# Nanobody binding to RNA polymerase subunit Rpo4

The target is Rpo4, a subunit of the archaeal DNA-directed RNA polymerase.

Target sequence: MSGRKIDERPVSIPEVKDIMDNIKEQLEKIDAEEGMSHFQEITFSFVNKFVKMEARIAKKIIKFLMEKYTIEELYAINIVNINPQSVPEMRSILEKSFTGKAFSDQQLEIILEELEDIKTA

Starting nanobody: EVQLVESGGRLVRTGGSLRLSCAASGFTSSINVMGWFRQAPGKEREVVAAINWNSGSTWHADFVKGRFTISRDNAKNTVYLQMNSLKPEDTAVYYCAASGYDRGSGRVVKYYWGQGTQVTVSS

Predicted complex (target, then binder):
């Protein structure tokens, strides 16, 4: 698999994990002894340590936020990377978003509930 | 660079209608979201409506409650704000804005603003 098209656009940490898992699988098919390089292993360990959800779920949440709430892609990515659990966390992430800045506390609570629904569906 | 030019602001009577236009030029392929903001005298600039540039999905602030509608014409790289049932409190300078990625880094969000267009709603 070529990752070059993904390299041209921002991706979330869960999506990076999927890419790296696929690279690892492909390398193991070719030569189990050679595997990932030292740099790749350090990067993979970092990603695994900080990933908060499956890439499939992250993609659904990003699309949902961008389409229903017109939140900018970078801030939607930040939401899945951080996985906020409270209104203050959401406000911190959305502080400079065009649309996110306008959400009331009640609207942010609704969004958090909708995100939980997507994560558990 | 992306450049934004607004037009259409003028004096209208309460209950009237007005359509604002915002033409985008330059490297418009980097645009992610476009929107309309307004700033009344002595108040902070506030978002009125936004549109996802690629999907066309829209968002409107609660205070416009179906009175304003954002739309786009991708063939002309233009975003519109249709304003109906105008009230004196809608009087403000309306700014077109866009957010997008810097082509060089792909990760730096850039914000672009028009010069603004005055809308005045009289009694």
């Amino acid at each position: 698999m070529s990752g070059r098209k993904i390299d041209e656009r921002p991706v979330s940490i869960p999506e990076v994990k999927d890419i790296m898992d696929n690279i690892k699988e492909q390398l193991e098919k070719i030569d189990a002894e050679e595997g990932m390089s030292h740099f790749q292993e350090i990067t993979f360990s970092f990603v695994n340590k900080f990933v908060k959800m499956e890439a499939r779920i992250a993609k659904k949440i990003i699309k949902f936020l961008m389409e229903k709430y017109t939140i900018e892609e970078l801030y939607a990515i930040n939401i899945v990377n951080i996985n906020p659990q409270s209104v203050p966390e959401m406000r911190s992430i959305l502080e400079k978003s065009f649309t996110g800045k306008a959400f009331s506390d009640q609207q942010l609570e609704i969004i958090l509930e909708e995100l939980e629904d997507i994560k558990t569906a | 660079e992306v450049q934004l030019v607004e037009s259409g602001g003028r004096l209208v009577r309460t209950g009237g209608s007005l359509r604002l236009s915002c033409a985008a030029s330059g490297f418009t392929s980097s645009i992610n979201v476009m929107g309309w903001f307004r700033q009344a005298p002595g108040k902070e600039r506030e978002v009125v409506a936004a549109i996802n540039w690629n999907s066309g999905s829209t968002w409107h602030a609660d205070f416009v409650k179906g009175r304003f509608t954002i739309s786009r014409d991708n063939a002309k790289n233009t975003v519109y704000l249709q304003m109906n049932s105008l009230k004196p409190e809608d009087t403000a300078v309306y700014y077109c804005a866009a957010s997008g990625y810097d082509r060089g880094s792909g990760r730096v969000v850039k914000y672009y603003w028009g010069q603004g267009t005055q809308v005045t709603v009289s009694s």

The site on Rpo4 takes in the mostly helical stretch from M66 to I77, the K96–T99 loop with nearby A102, F103 and Q107, and loop residues E8 and P10. The nanobody meets it with all three CDR loops and part of its framework. All structures and binding effects described here are computed, not measured.

Numbering is sequential along each chain and follows no antibody scheme. From here on, residues belong to the nanobody unless marked as the target's. Each variant is built on and compared with the current lead, the best design up to that point.

## CDR3 along the target's E72–Y75 stretch

The first variant is V108T + V109I. V108 has no steady contact with the target, while V109 rests against target L74. The pair is predicted to make a better binder than the starting design, and it becomes the current lead. I109 reaches target E72 and Y75 as well as L74, whereas T108 only grazes target L74. The extra carbon of isoleucine plausibly fills this surface better, though neither swap is tested alone.

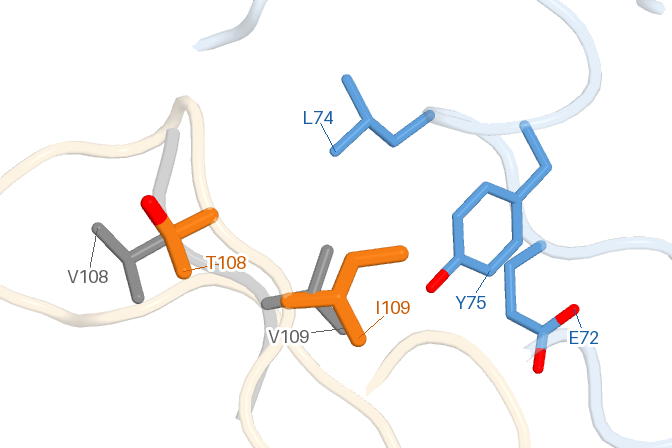
V108T + V109I beside target E72, L74 and Y75, with old side chains in gray, new ones in orange and target residues in blue. These views use one predicted model apiece and draw its polar contacts as dashes; some don't hold up in repeat predictions, and the text doesn't count them.

In S99A + Y101N, the serine being replaced lies against target F98. The tyrosine touches target P10, E73 and L74, with hydrogen bonds to E73 and the L74 backbone. The change is predicted to be about neutral for binding and is not kept. A99 still meets target F98, and N101 retains target P10 and the bond to E73. Elsewhere, N52 and W113 pick up contacts while W59 loses target F103. The surviving bond may let a small amide stand in for the ring, or the gains may offset the losses.

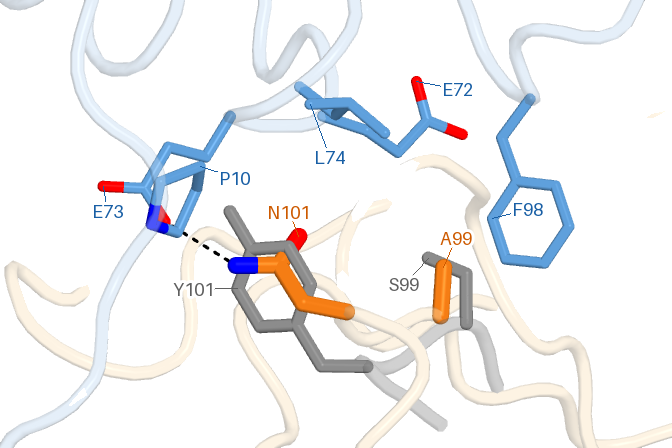
S99A + Y101N with target P10, E72, E73, L74 and F98.

Y101R alone replaces that tyrosine, and its contacts with target P10, E73 and L74, with a long, positively charged side chain. This binder is predicted to engage the target far less tightly than the current lead does. It has no reliable modelled pose, so its contacts are unknown. Arginine might seem a natural partner for target E73, but it may be too long and flexible to reproduce the local hydrogen bonding.

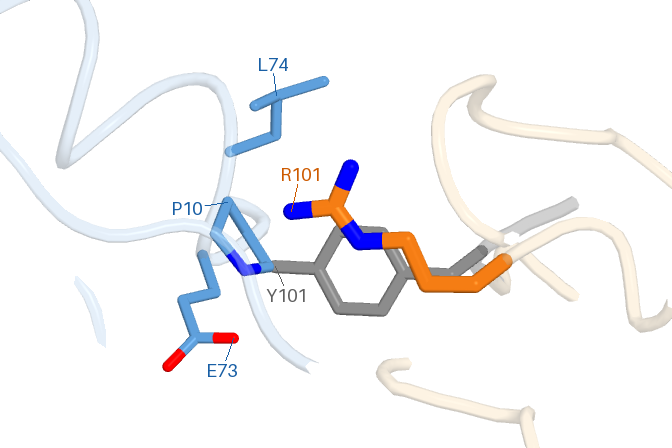
Y101R laid onto the earlier design's pose, with target P10, E73 and L74.

S105R + Y111G alters a serine with no steady target contact and a tyrosine that leans on target F98 while hydrogen bonding to target Y75 and the K96 backbone. The computed verdict is strongly detrimental. The variant cannot be placed on the target with confidence. Glycine removes the ring and loosens the backbone, which is a plausible cause, but the new arginine may share the blame.

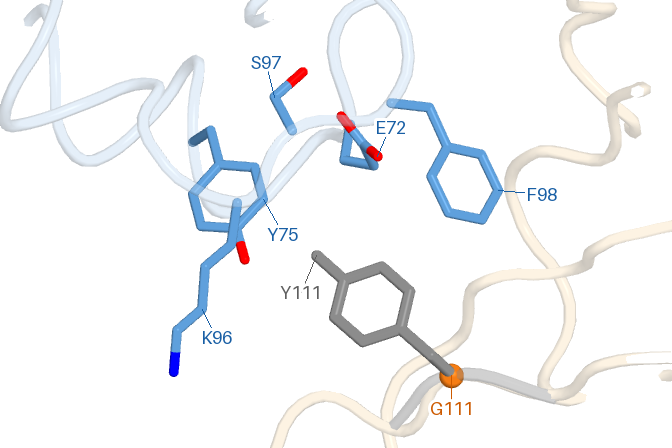
Y111G laid onto the earlier design's pose, with target E72, Y75, K96, S97 and F98.

## The base and tip of CDR3

A98L enlarges an alanine at the base of CDR3 that only brushes target F98. Predicted binding is diminished, so alanine stays. Leucine makes the same faint contact, and W113 now meets target F98. These contacts do not explain the loss; the larger side chain may crowd the nanobody's own loop.

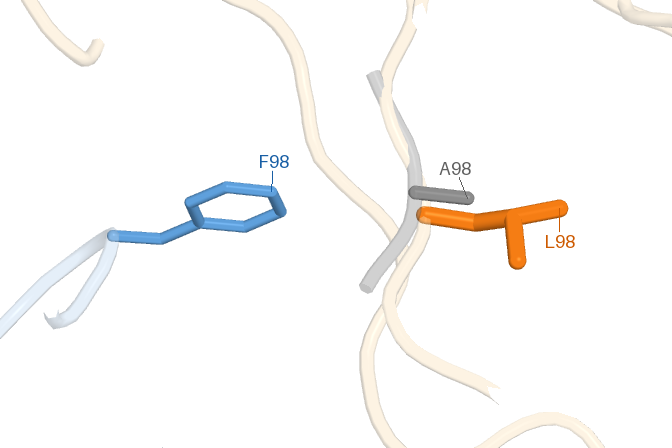
A98L next to target F98.

G106W puts a large ring toward the tip of the loop, where glycine has only a glancing contact with target P10. Predicted affinity goes up, and the variant becomes the current lead. W106 lightly touches target E8, P10 and L74, and S99 gains a hydrogen bond to target E72. Such light contacts explain the gain only in part. Tryptophan may cover the edge of the site, or replacing a flexible glycine may steady the loop.

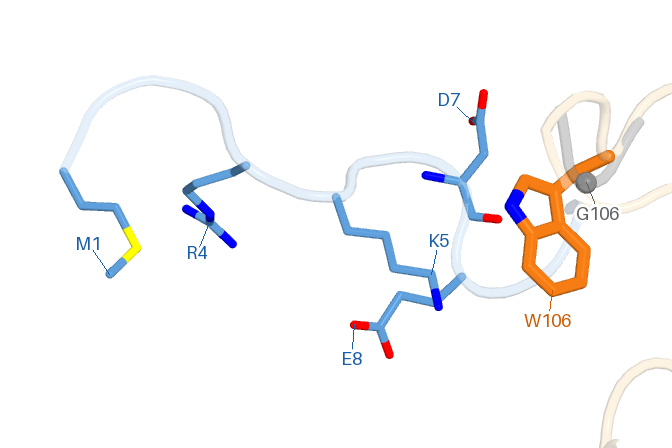
G106W with target M1, R4, K5, D7 and E8.

## CDR1 and CDR2 against the target's helices

N32K changes a CDR1 asparagine that hydrogen bonds to the backbone of target E73. Against the current lead, it is predicted to leave a far poorer binder. No trustworthy pose emerges. A neutral amide suits a backbone partner, whereas lysine may bring a charge into a spot where shedding water costs too much, even with acidic residues nearby.

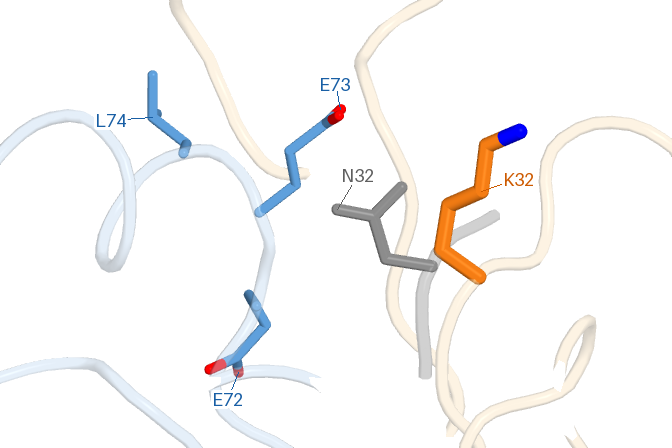
N32K with target E72, E73 and L74.

S57N + S99G combines a CDR2 swap with one in CDR3. S57 sits against target E67, while S99 bonds to target E72 and touches target F98. The change has little predicted effect on binding, and the current lead stands. N57 keeps the contact with target E67; G99 loses the bond and only skims target F98. Target E72 instead gains a contact with I109 and a hydrogen bond from Y111, so neighbours may compensate for the missing serine.

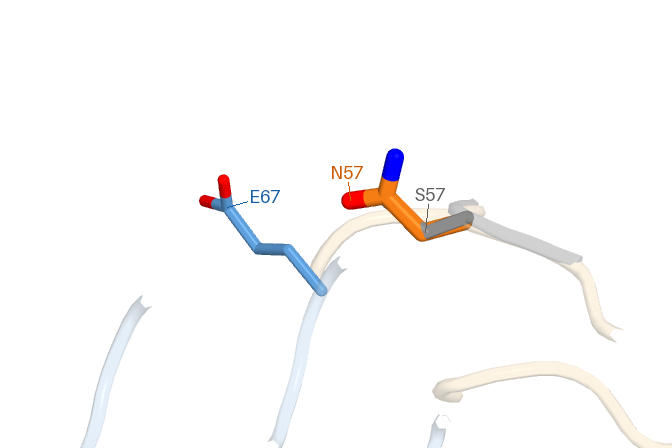
S57N beside target E67.

## CDR3 between target L74 and F98

I109D places an acid where isoleucine lies against target L74 and Y75. The resulting binder is expected to hold the target less tightly than the current lead does. D109 keeps only target L74. The bond from S99 to target E72 also goes, as do the contacts of A50 with target T70 and W59 with target Y69. A short, charged side chain probably suits this hydrophobic patch poorly and may be repelled by target E72.

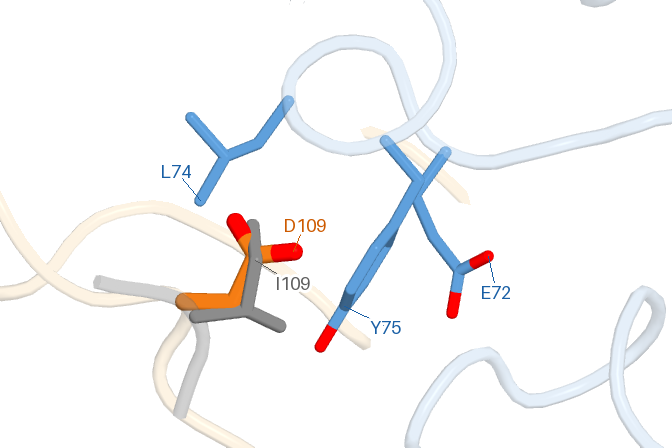
I109D with target E72, L74 and Y75.

A98V returns to the alanine that brushes target F98. The computed verdict is inconsequential, and the swap is not carried forward. Valine touches that residue just as lightly, while I109 adds a contact with target E72. Taken with A98L, this suggests room for a small branched side chain but not for the longer leucine.

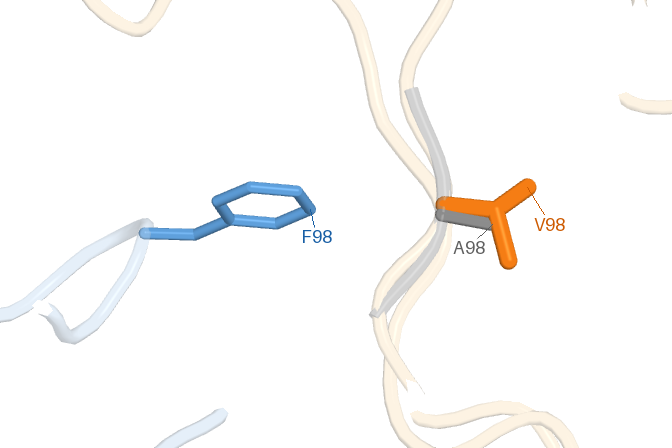
A98V next to target F98.

Y101L offers a purely hydrophobic replacement for the tyrosine that touches target P10 and bonds to target E73 and the L74 backbone. Modelled binding is diminished. Leucine retains only target P10, and at target E72 the S99 bond is lost while an I109 contact appears. Since the asparagine variant keeps the bond to target E73 and holds level, albeit alongside S99A, an uncharged hydrogen bonding group seems to matter more here than bulk.

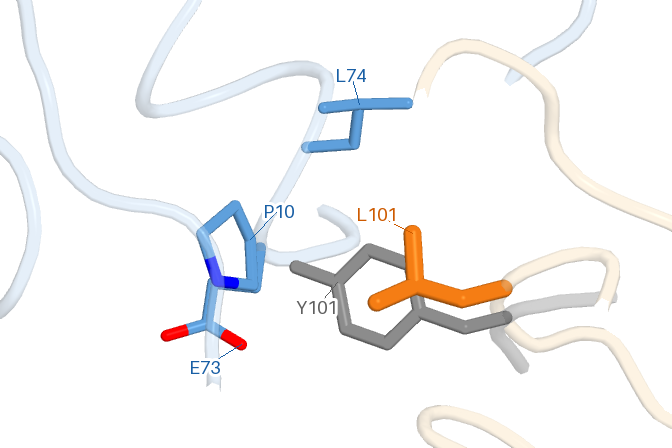
Y101L with target P10, E73 and L74.

Y111T shortens the tyrosine that rests on target F98 and bonds to target Y75 and the K96 backbone. Predicted affinity stays about the same, and the current lead keeps its tyrosine. T111 loses those bonds and scarcely reaches target F98. However, N32 and S99 settle against target E72, and N52 bonds to the backbone of target M66, which may make up the difference. The ring therefore looks dispensable, and its loss alone is unlikely to explain the S105R + Y111G result.

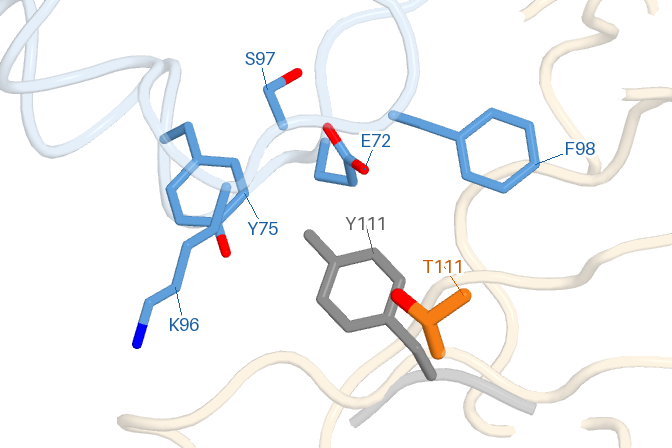
Y111T with target E72, Y75, K96, S97 and F98.

## CDR2 at the target's Y69–F103 patch

M34V + W59Q changes a CDR1 methionine with no steady target contact and a CDR2 tryptophan that spans target Y69, T99, A102 and F103. The pair is predicted to make a much poorer binder than the current lead. Q59 reaches only target Y69, and V34 stays off the interface. New contacts from N52 and S99 do not rescue the variant. Losing the broad ring over a largely hydrophobic patch is the likeliest cause, although M34V could also disturb the nanobody's core.

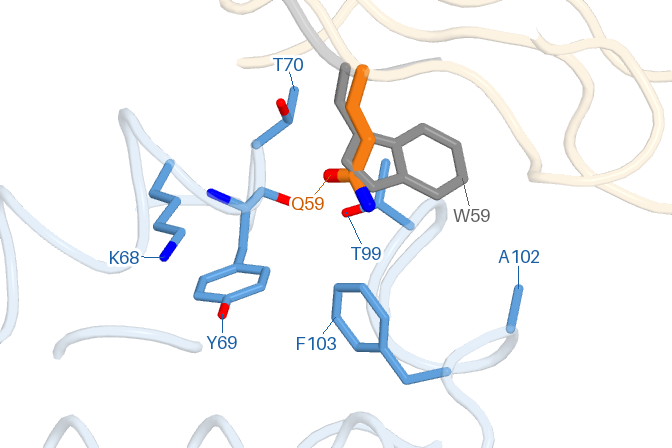
W59Q with target K68, Y69, T70, T99, A102 and F103.

## The CDR3 tip and the target's N-terminal stretch

W106R replaces the tryptophan that lightly touches target E8, P10 and L74. The change is predicted to be roughly neutral for binding, so tryptophan remains. Arginine grazes the same residues along with target I6. The earlier gain over glycine thus seems not to require an aromatic ring, since another large side chain serves about as well.

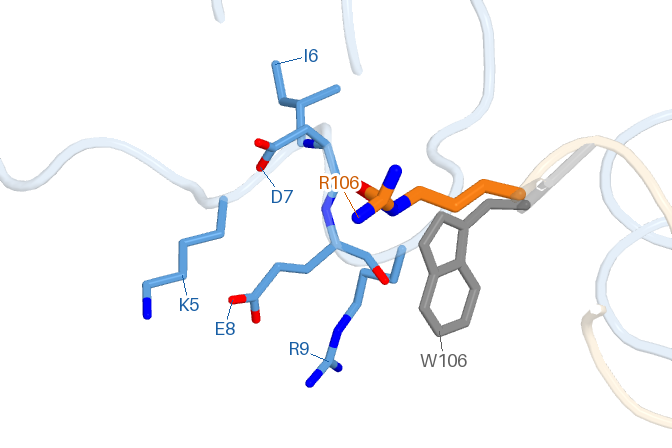
W106R with target K5, I6, D7, E8 and R9.

R107M removes the charge from a residue in marginal contact with target L74. This binder is predicted to engage the target about as tightly as the current lead does, and it is set aside. Methionine lies against target S2, and N32 adds a contact with target E72. Contacts near a chain end, which is often mobile, may be worth little.

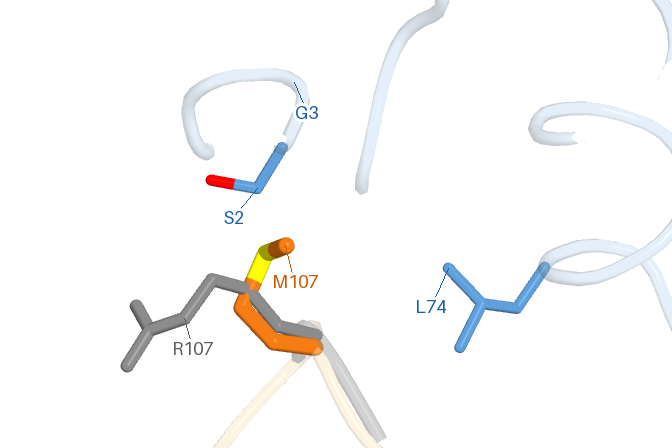
R107M with target S2, G3 and L74.

## Contacts with the target's backbone

N32Q lengthens by one carbon the amide side chain that bonds to the backbone of target E73. The computed verdict is beneficial, and this variant becomes the current lead. Q32 keeps the bond, V47 and A50 now meet target F98, and N52 bonds to the backbone of target M66. In exchange, S99 leaves target F98 and Y111 loses its bond to target Y75. Unlike lysine, glutamine preserves the neutral amide, and its reach may let the nanobody seat more favorably.

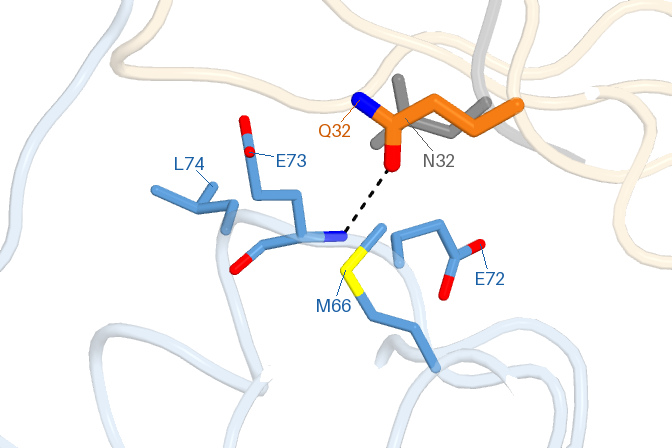
N32Q with target M66, E72, E73 and L74.

A97V + Y111L changes residues that both rest on target F98. In the current lead, Y111 also hydrogen bonds to target E72 and to the backbone of target K96, S97 and F98. Predicted binding is sharply diminished. V97 still meets target F98, but L111 hardly does, the pose shifts, and Y101 loses its packing against target E73 and its bond to the L74 backbone. Because threonine is tolerated at 111 in an earlier lead, lost tyrosine bonds may not be the whole cause. Valine may crowd target F98, or leucine may fit the polar surroundings badly.

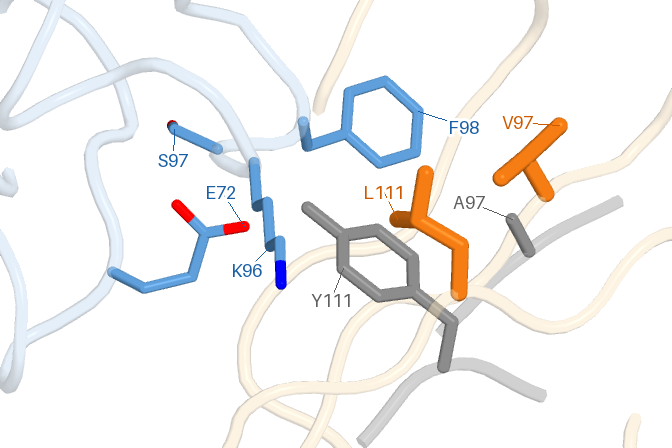
A97V + Y111L with target E72, K96, S97 and F98.

N52Y puts a ring in place of the CDR2 asparagine that bonds to the backbone of target M66. Predicted affinity goes down, and asparagine stays. Y52 contacts target M66 and T70 and bonds to the backbone of target E73, but the original bond is gone and S55 loses target E67. The bulky ring may displace CDR2, costing more than its new contacts return.

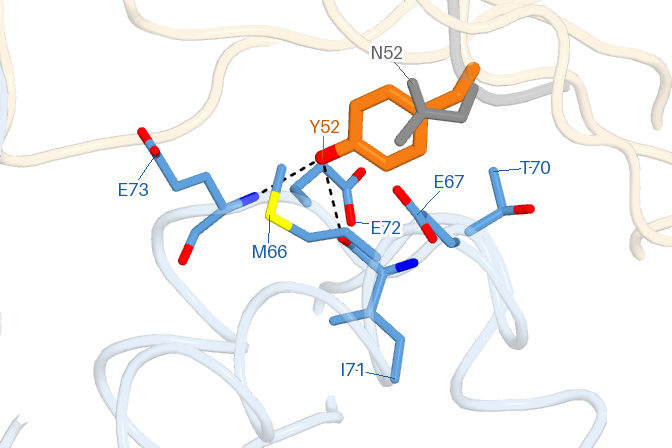
N52Y with target M66, E67, T70, I71, E72 and E73.

## The whole interface

The best design of the series carries N32Q + G106W + V108T + V109I. It is predicted to bind far better than the starting nanobody, and its interface is modelled with confidence.

Final sequence: EVQLVESGGRLVRTGGSLRLSCAASGFTSSIQVMGWFRQAPGKEREVVAAINWNSGSTWHADFVKGRFTISRDNAKNTVYLQMNSLKPEDTAVYYCAASGYDRGSWRTIKYYWGQGTQVTVSS

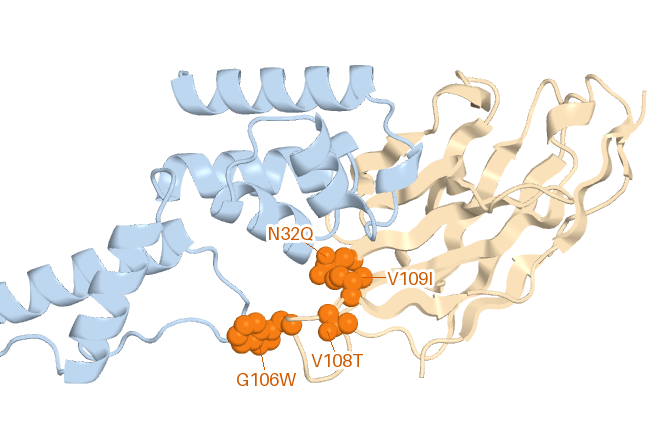
The final complex, with the target in pale blue, the nanobody in pale orange and side chains that differ from the start as orange spheres.

The predictions favor a binder that covers the hydrophobic patches of Rpo4 and meets the polar groups between them with uncharged hydrogen bonding side chains. For cover, they favor tryptophan at 59 over target Y69, T99, A102 and F103, and isoleucine at 109 against target L74 and Y75, though the evidence for both comes wholly or partly from paired swaps. V33, F37, V47, A50, A97 and Y111 surround target F98. At 106, near target P10, a large side chain is favored over glycine, with tryptophan and arginine about equal.

For hydrogen bonding, the predictions favor glutamine at 32, asparagine at 52 and a neutral partner for target E73 at 101, either tyrosine or possibly asparagine. Position 111 accepts tyrosine or threonine, and positions 57, 99 and 107 tolerate the swaps tried.

They weigh against lysine at 32, arginine or leucine at 101, aspartate at 109, and the bulk of tyrosine at 52 or leucine at 98. The pairs S105R + Y111G, M34V + W59Q and A97V + Y111L are also best avoided. Although the site is rich in glutamates, the predictions favor neutral polar groups over positive charge at the positions facing target E73.